Antibody Fv substitutions against a bacterial MmcQ/YjbR family protein

The target is a putative DNA-binding protein of the MmcQ/YjbR family: MDGPEIQAAAMATARELPDVAHEFPFGPEHDVFKVVGRVFLMATEATGEPIITLKCDPDDSHELRRELPSITPGYHVNKKHWISVAAGPGLTPDLVHELVVDSYLLVVEGLARARRPVLPDHLRRLT

The starting antibody Fv is: VH: QVQLVESGAEVKKPGSSVKVSCKASGGLSLIFGISWVRQAPGRGLEWMGRFIFSNGETNYAQNFPGRVTITADKSTSTVYMELRSLTSDDTAVYYCARNWLSGVLNVWGQGTMVTVSS VL: AIRMTQSPSTLSASVGDRVTITCRASQTISNDLAWYQQKPGKAPKLLIYDASRLKSGVPSRFSGSGSGTEFTLTISSLQPDDFATYYCQQYLPGYPITFGQGTRLEIK

Here is the predicted structure of the unmutated complex.
């Protein structure tokens, strides 16, 4: 996948998720996707190439960045909990989809229970 | 964040087969893999094999030649382990675990007890 | 297959003790070693990977060291919650995953 394809796939996934708002707080070239007021996906070209930036578990981030050179600590965000994804080896539509869904779910988990969106069965934890 | 839920306990007769399921929920369930690890009562951990979602590869431990089949249904995020030609030595708890591409098993299911008795 | 040997097989200790568990590989595995904790009736939990990297949320009293063929898990001040069985695991690329036989940590 190239950078624009990664961004398009990520944004398409984000639009399918419950209670998602799409915003442009820094102009039309800086796409921000939120769930209940919290960012879970950003798309930009501010680094000089198209990237997406996502929330990620710190240990999963470490393992992803070890295996995939184009995944790096988050651009202009908390680097422990965020990753940035650029074009590179191993970037597939399935991976981009999973990264976006994972970021969304991590953000939802951080919300008070009363504020959490109602999730379809395939997104809910079995507890 | 990721949760793995296995199918219920089973009682089997020698010579039969068992098929255990492992359903993944939460993010990043489809980009890594699922390993199967068993543990006989009072014994250690024994890796059986894995399935990797990103490339469809399956790898098996040599200790189960021809007896283990691991399959997946990507649409339901479910992995299955079938163990054939059961003997009493196969009585164990069978765990599924999320397999980072490196091979680390970072999230585990609750385990499925399989009892093989006459 | 790469054989992993843990020592000791059983360790008796008191709350507050410093304990060390050793894992030896039959060949070099670089830093491709993980440590797991398992309590009776429960699934194992990942403690350490890359030989020395503490998983997020694991208490800082746990540490790992070593490379190549010899590795250690250390608990700096044993707590009641730490009485469990501990396993090492190698994951060297190109080899089947194998575990050590386990070390049972008991109350003295």
């Amino acid at each position: 996948m190239d950078g624009p394809e990664i961004q398009a796939a990520a944004m398409a996934t984000a639009r399918e998720l419950p209670d998602v708002a799409h915003e442009f707080p820094f102009g039309p070239e800086h796409d921000v996707f939120k769930v209940v007021g919290r960012v879970f996906l950003m798309a930009t070209e501010a680094t000089g190439e198209p990237i997406i930036t996502l929330k990620c578990d710190p240990d999963d981030s470490h393992e992803l960045r070890r295996e995939l050179p184009s995944i790096t600590p988050g651009y202009h965000v908390n680097k422990k909990h965020w990753i940035s994804v650029a074009a590179g080896p191993g970037l597939t539509p399935d991976l981009v989809h999973e990264l976006v869904v994972d970021s969304y779910l991590l953000v939802v988990e951080g919300l008070a229970r009363a504020r959490r969106p109602v999730l379809p069965d395939h997104l809910r934890r079995l507890t | 964040q990721v949760q793995l839920v296995e199918s219920g306990a089973e009682v089997k007769k020698p010579g039969s087969s068992v098929k255990v399921s492992c359903k993944a929920s939460g993010g990043l369930s489809l980009i890594f893999g699922i390993s199967w690890v068993r543990q006989a009562p009072g014994r250690g951990l024994e890796w059986m094999g894995r399935f990797i979602f990103s490339n469809g590869e399956t790898n098996y431990a040599q200790n189960f030649p021809g007896r283990v089949t691991i399959t997946a249904d990507k649409s339901t995020s479910t992995v299955y382990m079938e163990l054939r030609s059961l003997t009493s030595d196969d009585t164990a708890v069978y765990y599924c675990a999320r397999n980072w591409l490196s091979g680390v098993l970072n999230v585990w299911g609750q385990g499925t007890m399989v009892t093989v008795s006459s | 297959a790469i054989r992993m040997t843990q020592s000791p097989s059983t360790l008796s200790a008191s709350v507050g003790d410093r304990v060390t568990i050793t894992c030896r590989a039959s060949q070099t595995i670089s830093n491709d070693l993980a440590w797991y904790q398992q309590k009776p009736g429960k699934a194992p939990k990942l403690l350490i990977y890359d030989a020395s990297r503490l998983k997020s949320g694991v208490p800082s009293r746990f540490s790992g060291s070593g490379s190549g063929t010899e590795f250690t898990l250390t608990i700096s001040s044993l707590q009641p919650d730490d009485f469990a069985t501990y396993y090492c695991q190698q994951y060297l690329p190109g080899y089947p995953i194998t575990f050590g036989q386990g070390t049972r940590l008991e109350i003295k």

Numbering is sequential along each chain. Binder residues are marked heavy or light, and all others belong to the target. The site is largely helical and acidic. Asp59, Asp60, Glu63 and Arg66 face heavy CDR3 and the light chain, while heavy CDR1 lies across Leu64, Leu95, Glu98, Leu99 and Asp102. All structures and binding effects described here are computed, not measured. Each variant is compared with the baseline, the best design up to that point.

The variant with heavy E57A and light K55L is predicted to bind better, and it becomes the baseline. Light Lys55 only grazes Asp59, whereas leucine packs against it. Heavy position 57 has no stable contact in either form, so the new packing is the more visible explanation, although the substitutions are not tested apart.

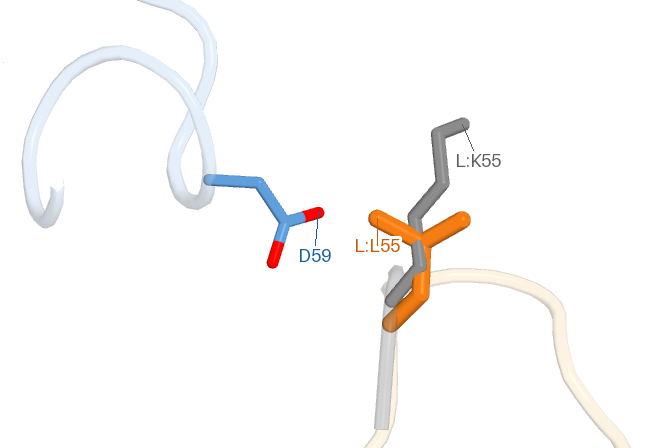
Light K55L beside target Asp59, with the old side chain in gray, the new one in orange and the target in blue. The close-ups each come from a single predicted structure, whose polar contacts are dashed; some don't hold up in repeat predictions, and the text doesn't count them.

Heavy L30P with light D50Y is expected to hurt considerably. The tyrosine trades a salt bridge to Arg66 for a hydrogen bond, and packs against His62 and Arg66. The proline reaches Asp94 as well as Glu98, but nearby heavy Leu28 loses Asp60, Glu98 and Leu99. Proline's constrained backbone may distort the loop.

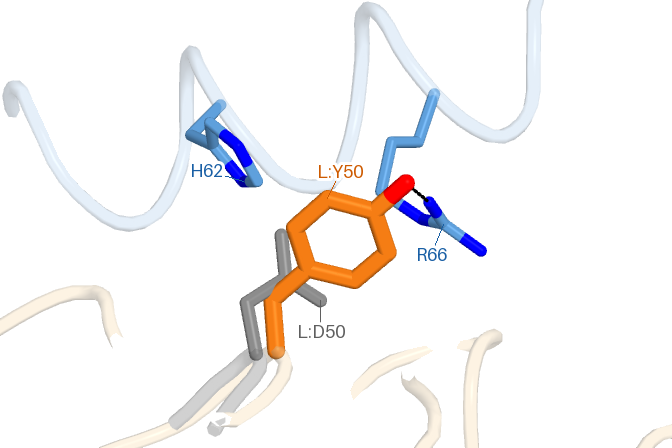
Light D50Y with target His62 and Arg66.

With heavy R98S and light Y49A/R53Y/Y91Q, predicted binding is greatly reduced. Heavy Ser98 cannot keep the salt bridge to Asp60, and light Ala49 gives up a hydrogen bond and packing at Asp59. Light Tyr53 forms hydrogen bonds to Asp59 and the Pro58 backbone, while light position 91 stays marginal. The pose shifts, and the new bonds apparently fail to repay the losses.

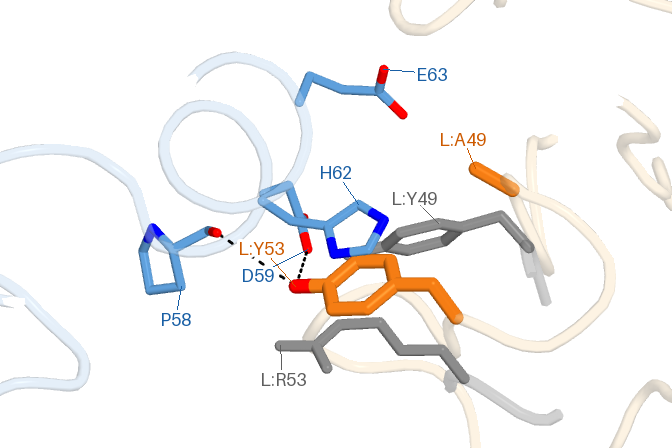
Light R53Y and Y49A near target Pro58, Asp59, His62 and Glu63.

Pairing heavy F32P with light Y49F is predicted to be very damaging. In the baseline, heavy Phe32 rests against Asp60 and Leu64, and light Tyr49 hydrogen-bonds to Asp59. The variant cannot be placed reliably on the target, so the missing ring and hydroxyl are only plausible causes.

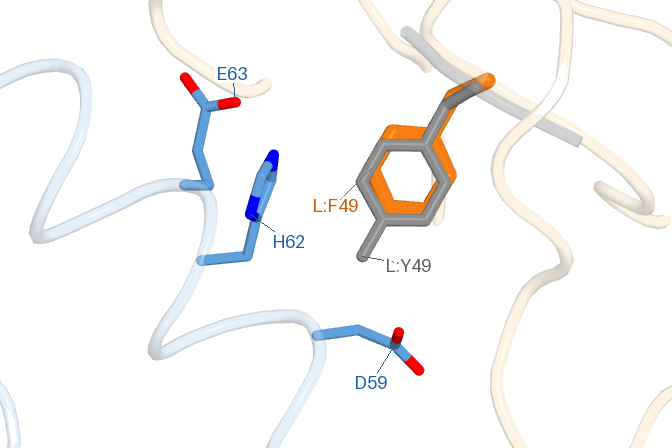
Light Y49F with target Asp59, His62 and Glu63.

The heavy I31D, light D50Y variant is predicted to bind much worse, and its position on the target is uncertain. Heavy Ile31 normally packs against Leu95 and Glu98, where aspartate would face a hydrophobic side chain and a like charge. The light substitution also removes a carboxylate that pairs with Arg66.

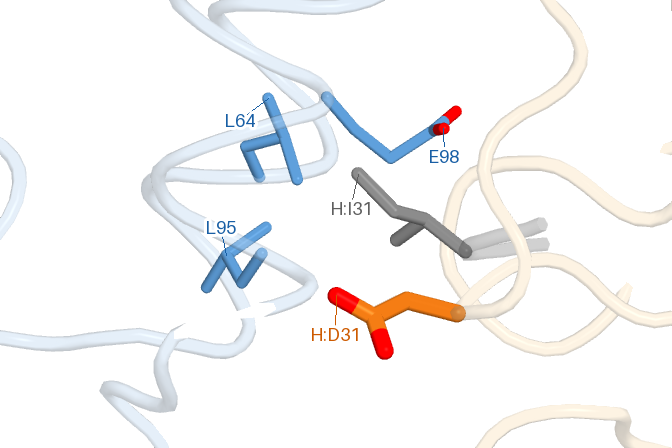
Heavy I31D, superposed on the baseline pose, near target Leu64, Leu95 and Glu98.

Heavy I31E/W100R sharply reduces predicted binding. No dependable pose emerges, leaving only the old contacts as a guide. An acid again replaces the isoleucine beside Glu98, and the tryptophan that covers Asp59, Asp60 and Glu63 is gone. Arginine complements their charge but may not replace an indole that both packs and hydrogen-bonds.

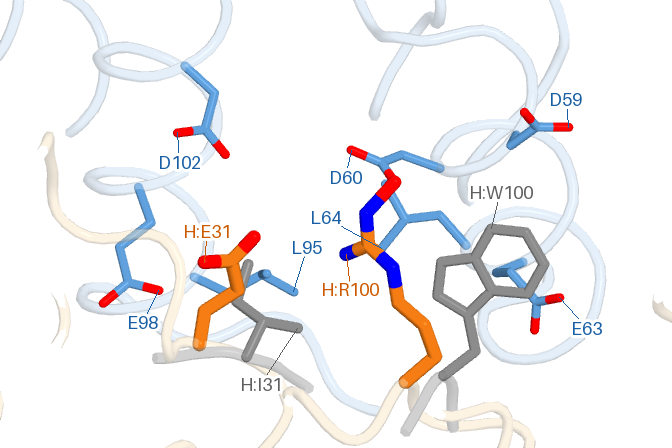
Heavy W100R and I31E with target Asp59, Asp60, Glu63, Leu95 and Glu98.

Heavy G26F/L101Y is expected to hurt. Heavy Phe26 merely brushes Asp102 and Arg125, and heavy Tyr101 meets Glu67 just as leucine does. The added bulk thus brings little, while packing is lost elsewhere, including heavy Leu28 against Leu99 and heavy Phe32 against Asp60.

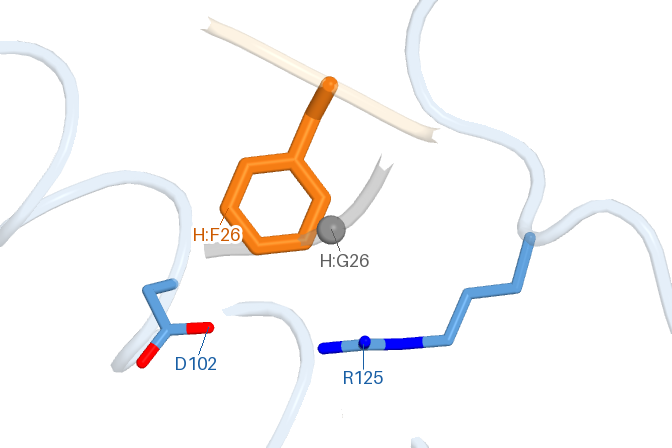
Heavy G26F near target Asp102 and Arg125, with the baseline superposed on the variant's pose.

For heavy L28H with light D50Y, predicted binding is reduced. Heavy Leu28 spans Asp60, Glu98, Leu99 and Asp102, whereas histidine offers only a hydrogen bond to Asp102. Light Tyr50 lies against Arg66 without the salt bridge, and the pose moves. Either exchange could be costly.

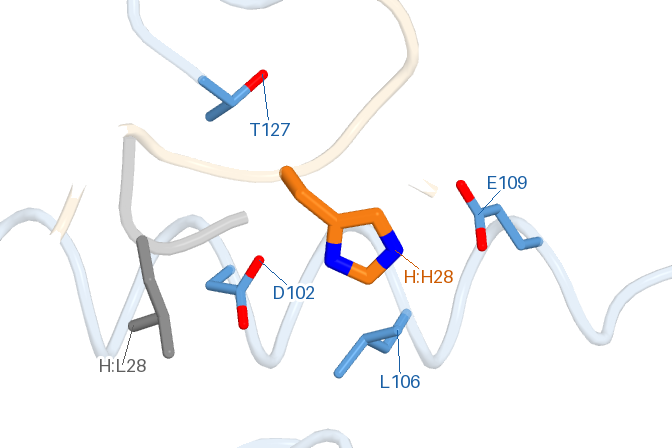
Heavy L28H near target Asp102, Leu106, Glu109 and Thr127, with the baseline superposed on the variant's pose.

Combining heavy L28Y and light D32L is predicted to be highly damaging. The tyrosine retains only Glu98 among leucine's partners, suggesting that its ring fits poorly. Light Leu32 loses the salt bridge to Arg66 and finds no replacement.

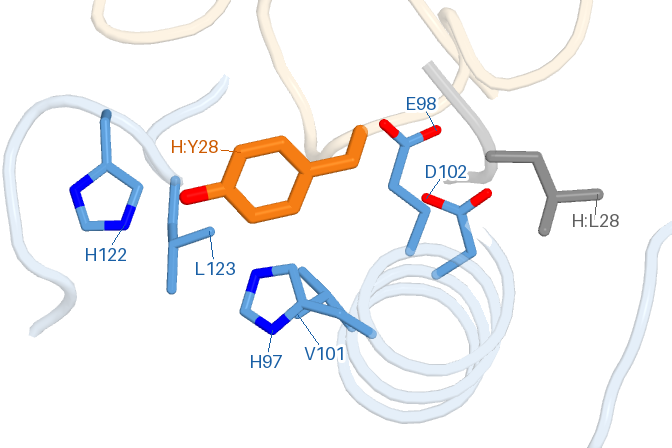
Heavy L28Y near target His97, Glu98, Val101 and Asp102, with the baseline superposed on the variant's pose.

The variant carrying heavy G27N/L28N/I31W and light L55H is predicted to bind far worse. Heavy Asn27 hydrogen-bonds to the Glu98 backbone and touches Val101, but heavy Asn28 exchanges leucine's broad packing for a hydrogen bond to Asp60. Heavy Trp31 meets Leu64 instead of Leu95, and light His55 stays against Asp59. Losing the hydrophobic contact of heavy Leu28 is a likely contributor.

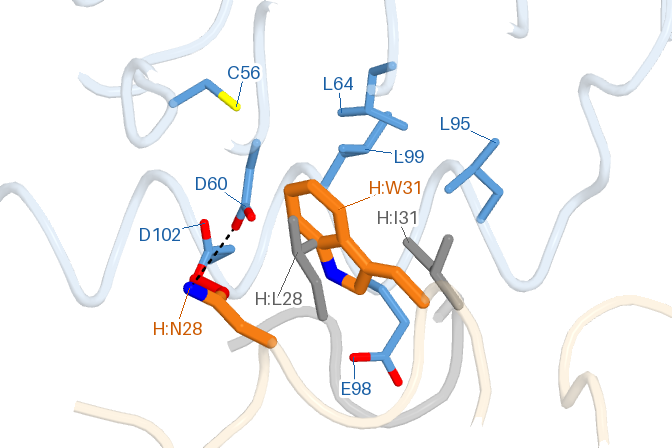
Heavy I31W and L28N among target Asp60, Leu64, Leu95, Glu98, Leu99 and Asp102.

Heavy S29L/I31F is predicted to be advantageous, and both substitutions join the baseline. Heavy Phe31 keeps Leu95 and extends to Leu64, Glu67 and Leu68, a mostly hydrophobic patch that should suit a nonpolar ring. Heavy Leu29 bonds to Glu98 through its backbone, and heavy Gln1 and Gln3 engage the target's tail at Arg125 and Leu126. Together these gains appear to outweigh the lost salt bridge between light Asp32 and Arg66.

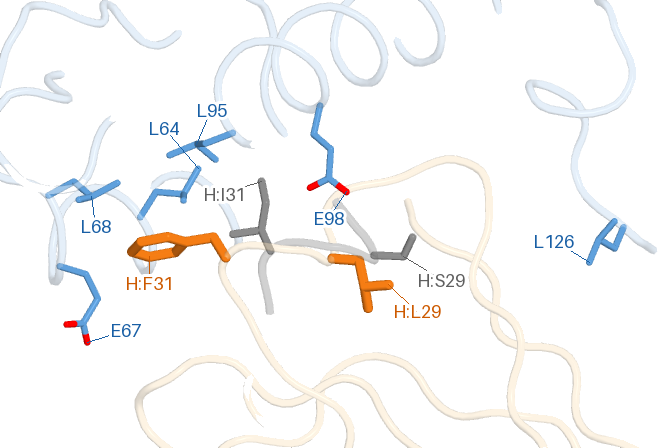
Heavy I31F and S29L with target Leu64, Glu67, Leu68, Leu95 and Glu98.

Heavy L28Y, now with light L54A, is expected to hurt badly. The tyrosine packs against Glu98, Leu99 and Asp102 but misses Asp60, and heavy Gln1 and Gln3 lose their tail contacts. Light position 54 hardly reaches Asp59 in either form. As in the earlier pairing, the larger residue at heavy position 28 is the likelier cause.

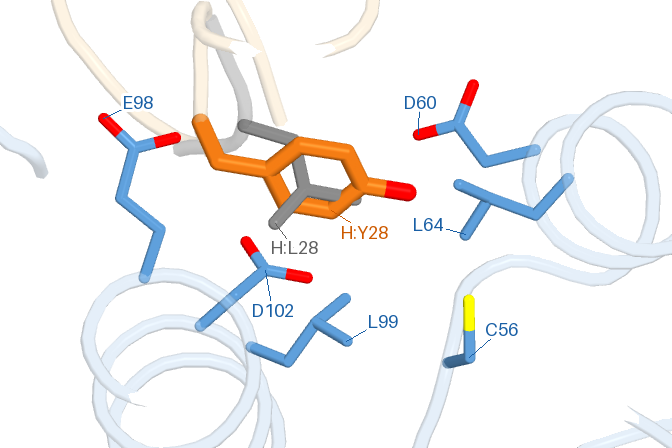
Heavy L28Y among target Asp60, Leu64, Glu98, Leu99 and Asp102.

With heavy L30V/R98E and light Y49F/S56F, predicted binding is strongly reduced. The modelled complex is too uncertain to read. From the baseline contacts, heavy Glu98 would turn a salt bridge with Asp60 into repulsion, and both light substitutions remove hydroxyls that bond to Asp59. Heavy Val30 also shortens a side chain lying against target Asp94 and Glu98.

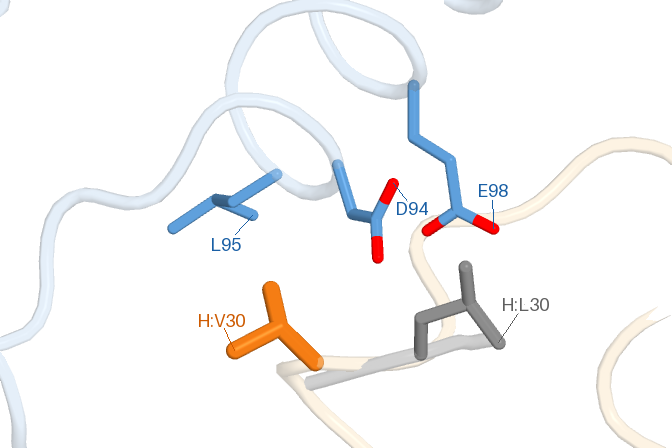
Heavy L30V, superposed on the baseline pose, near target Asp94, Leu95 and Glu98.

The heavy F31Y, light Y49F variant is predicted to bind worse. Heavy Tyr31 keeps the same partners as phenylalanine, though its hydroxyl may be unwelcome among leucines. Light Phe49 loses both the hydrogen bond and the packing at Asp59, and the tail contacts of heavy Gln1 and Gln3 disappear.

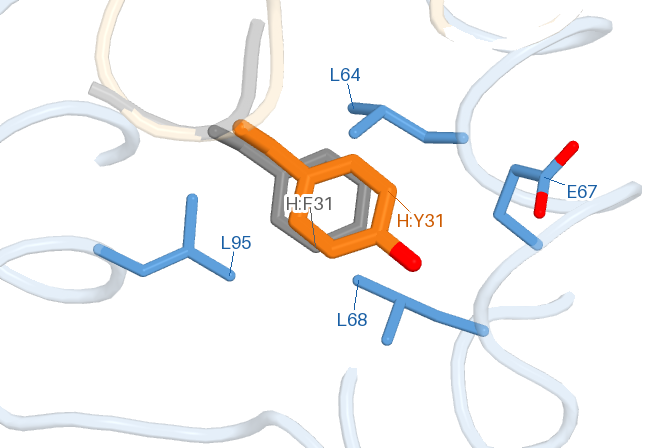
Heavy F31Y against target Leu64, Glu67, Leu68 and Leu95.

Heavy N55S/W100M/N106Y with light L55K is predicted to be severely damaging. Heavy Met100 keeps Glu63 but lacks tryptophan's packing against Asp59 and its hydrogen bond to Asp60. Light Lys55 also loosens contact with Asp59, and heavy position 55 remains outside the interface. Heavy Tyr106 adds hydrogen bonds to Asp57 and Asp59, seemingly too little to compensate.

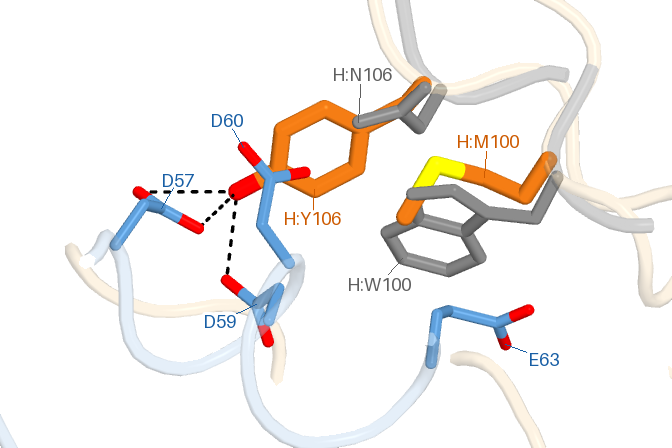
Heavy W100M and N106Y with target Asp57, Asp59, Asp60 and Glu63.

Heavy G26S with light L55R/P93S/I97L improves predicted binding and gives a new baseline. Where glycine makes only glancing contact, heavy Ser26 hydrogen-bonds to the His122 backbone, packs against Leu123 and bonds to Arg125 through its own backbone. Heavy Asn106 also gains a hydrogen bond to Asp60. Light Arg55 only skims Asp59, and light positions 93 and 97 make no lasting contact. The contacts point to heavy Ser26, although its effect is not isolated.

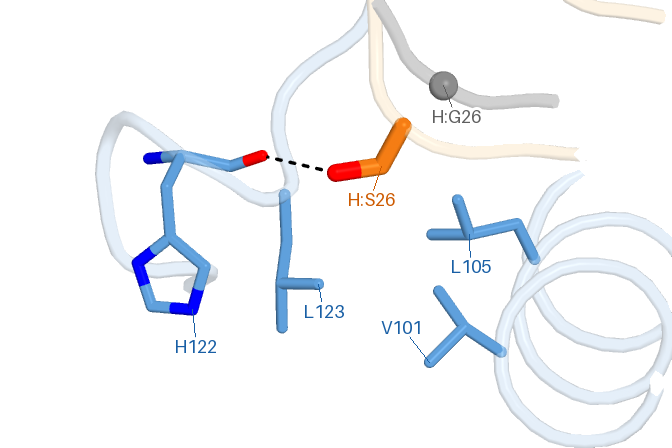
Heavy G26S near target Val101, Leu105, His122 and Leu123.

Heavy S26D/N106I is expected to hurt greatly. Heavy Asp26 sits against His122 and Leu123 without serine's hydrogen bonds, and heavy Ile106 cannot bond to Asp60. The salt bridge from heavy Lys74 to Asp94 is lost too. This suggests that the neutral polar groups matter, without showing which matters more.

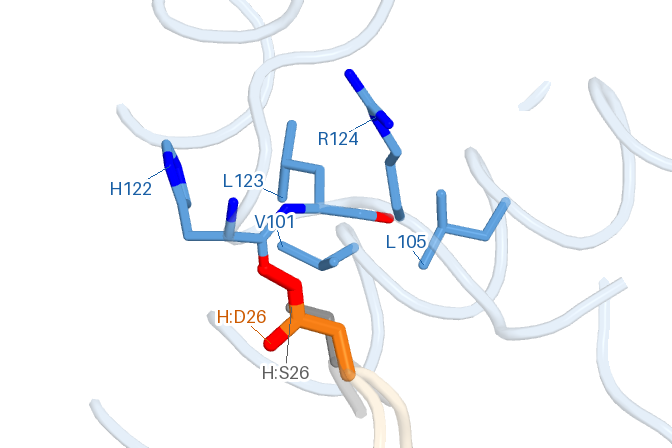
Heavy S26D near target His122, Leu123 and Arg124.

The best design overall carries heavy G26S/S29L/I31F/E57A and light K55R/P93S/I97L. It is predicted to bind far better than the starting Fv, with a confidently modelled interface. Its sequence is: VH: QVQLVESGAEVKKPGSSVKVSCKASSGLLLFFGISWVRQAPGRGLEWMGRFIFSNGATNYAQNFPGRVTITADKSTSTVYMELRSLTSDDTAVYYCARNWLSGVLNVWGQGTMVTVSS VL: AIRMTQSPSTLSASVGDRVTITCRASQTISNDLAWYQQKPGKAPKLLIYDASRLRSGVPSRFSGSGSGTEFTLTISSLQPDDFATYYCQQYLSGYPLTFGQGTRLEIK

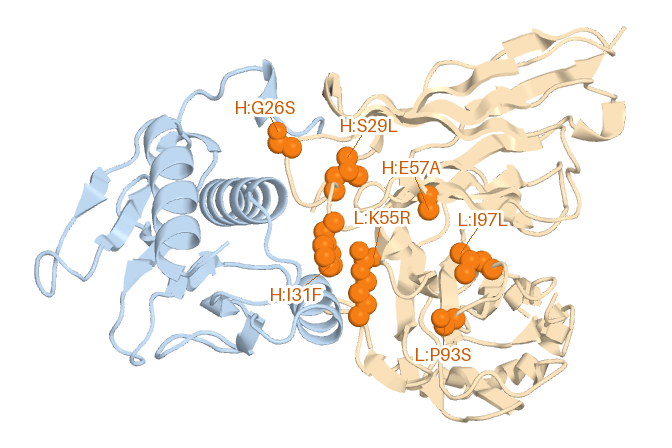
The final complex, with the target in pale blue, the binder in pale orange and side chains that differ from the start as orange spheres.

Against this target, the predictions favor a heavy CDR1 that presents well-fitting hydrophobic side chains: leucine at heavy 28 against Leu99 and the neighboring acids, and phenylalanine at heavy 31 among Leu64, Leu68 and Leu95. The backbone of heavy 29 and 30 holds target Glu98, and a small polar serine at heavy 26 reaches the tail.

Around Asp59 and Asp60, they favor hydrogen-bond donors and a well-placed positive charge, supplied by heavy Arg98, Trp100 and Asn106 and light Tyr49 and Ser56. Light Asp50 supplies the opposite charge for Arg66. The variants predicted to bind worse include those with aromatic or polar replacements at heavy 28, acids at heavy 26, 31 or 98, proline at heavy 30 or 32, tyrosine at light 50, or the loss of heavy Trp100 or the light Tyr49 hydroxyl. These are the substitutions to avoid on present evidence, though each is seen only in combination with others.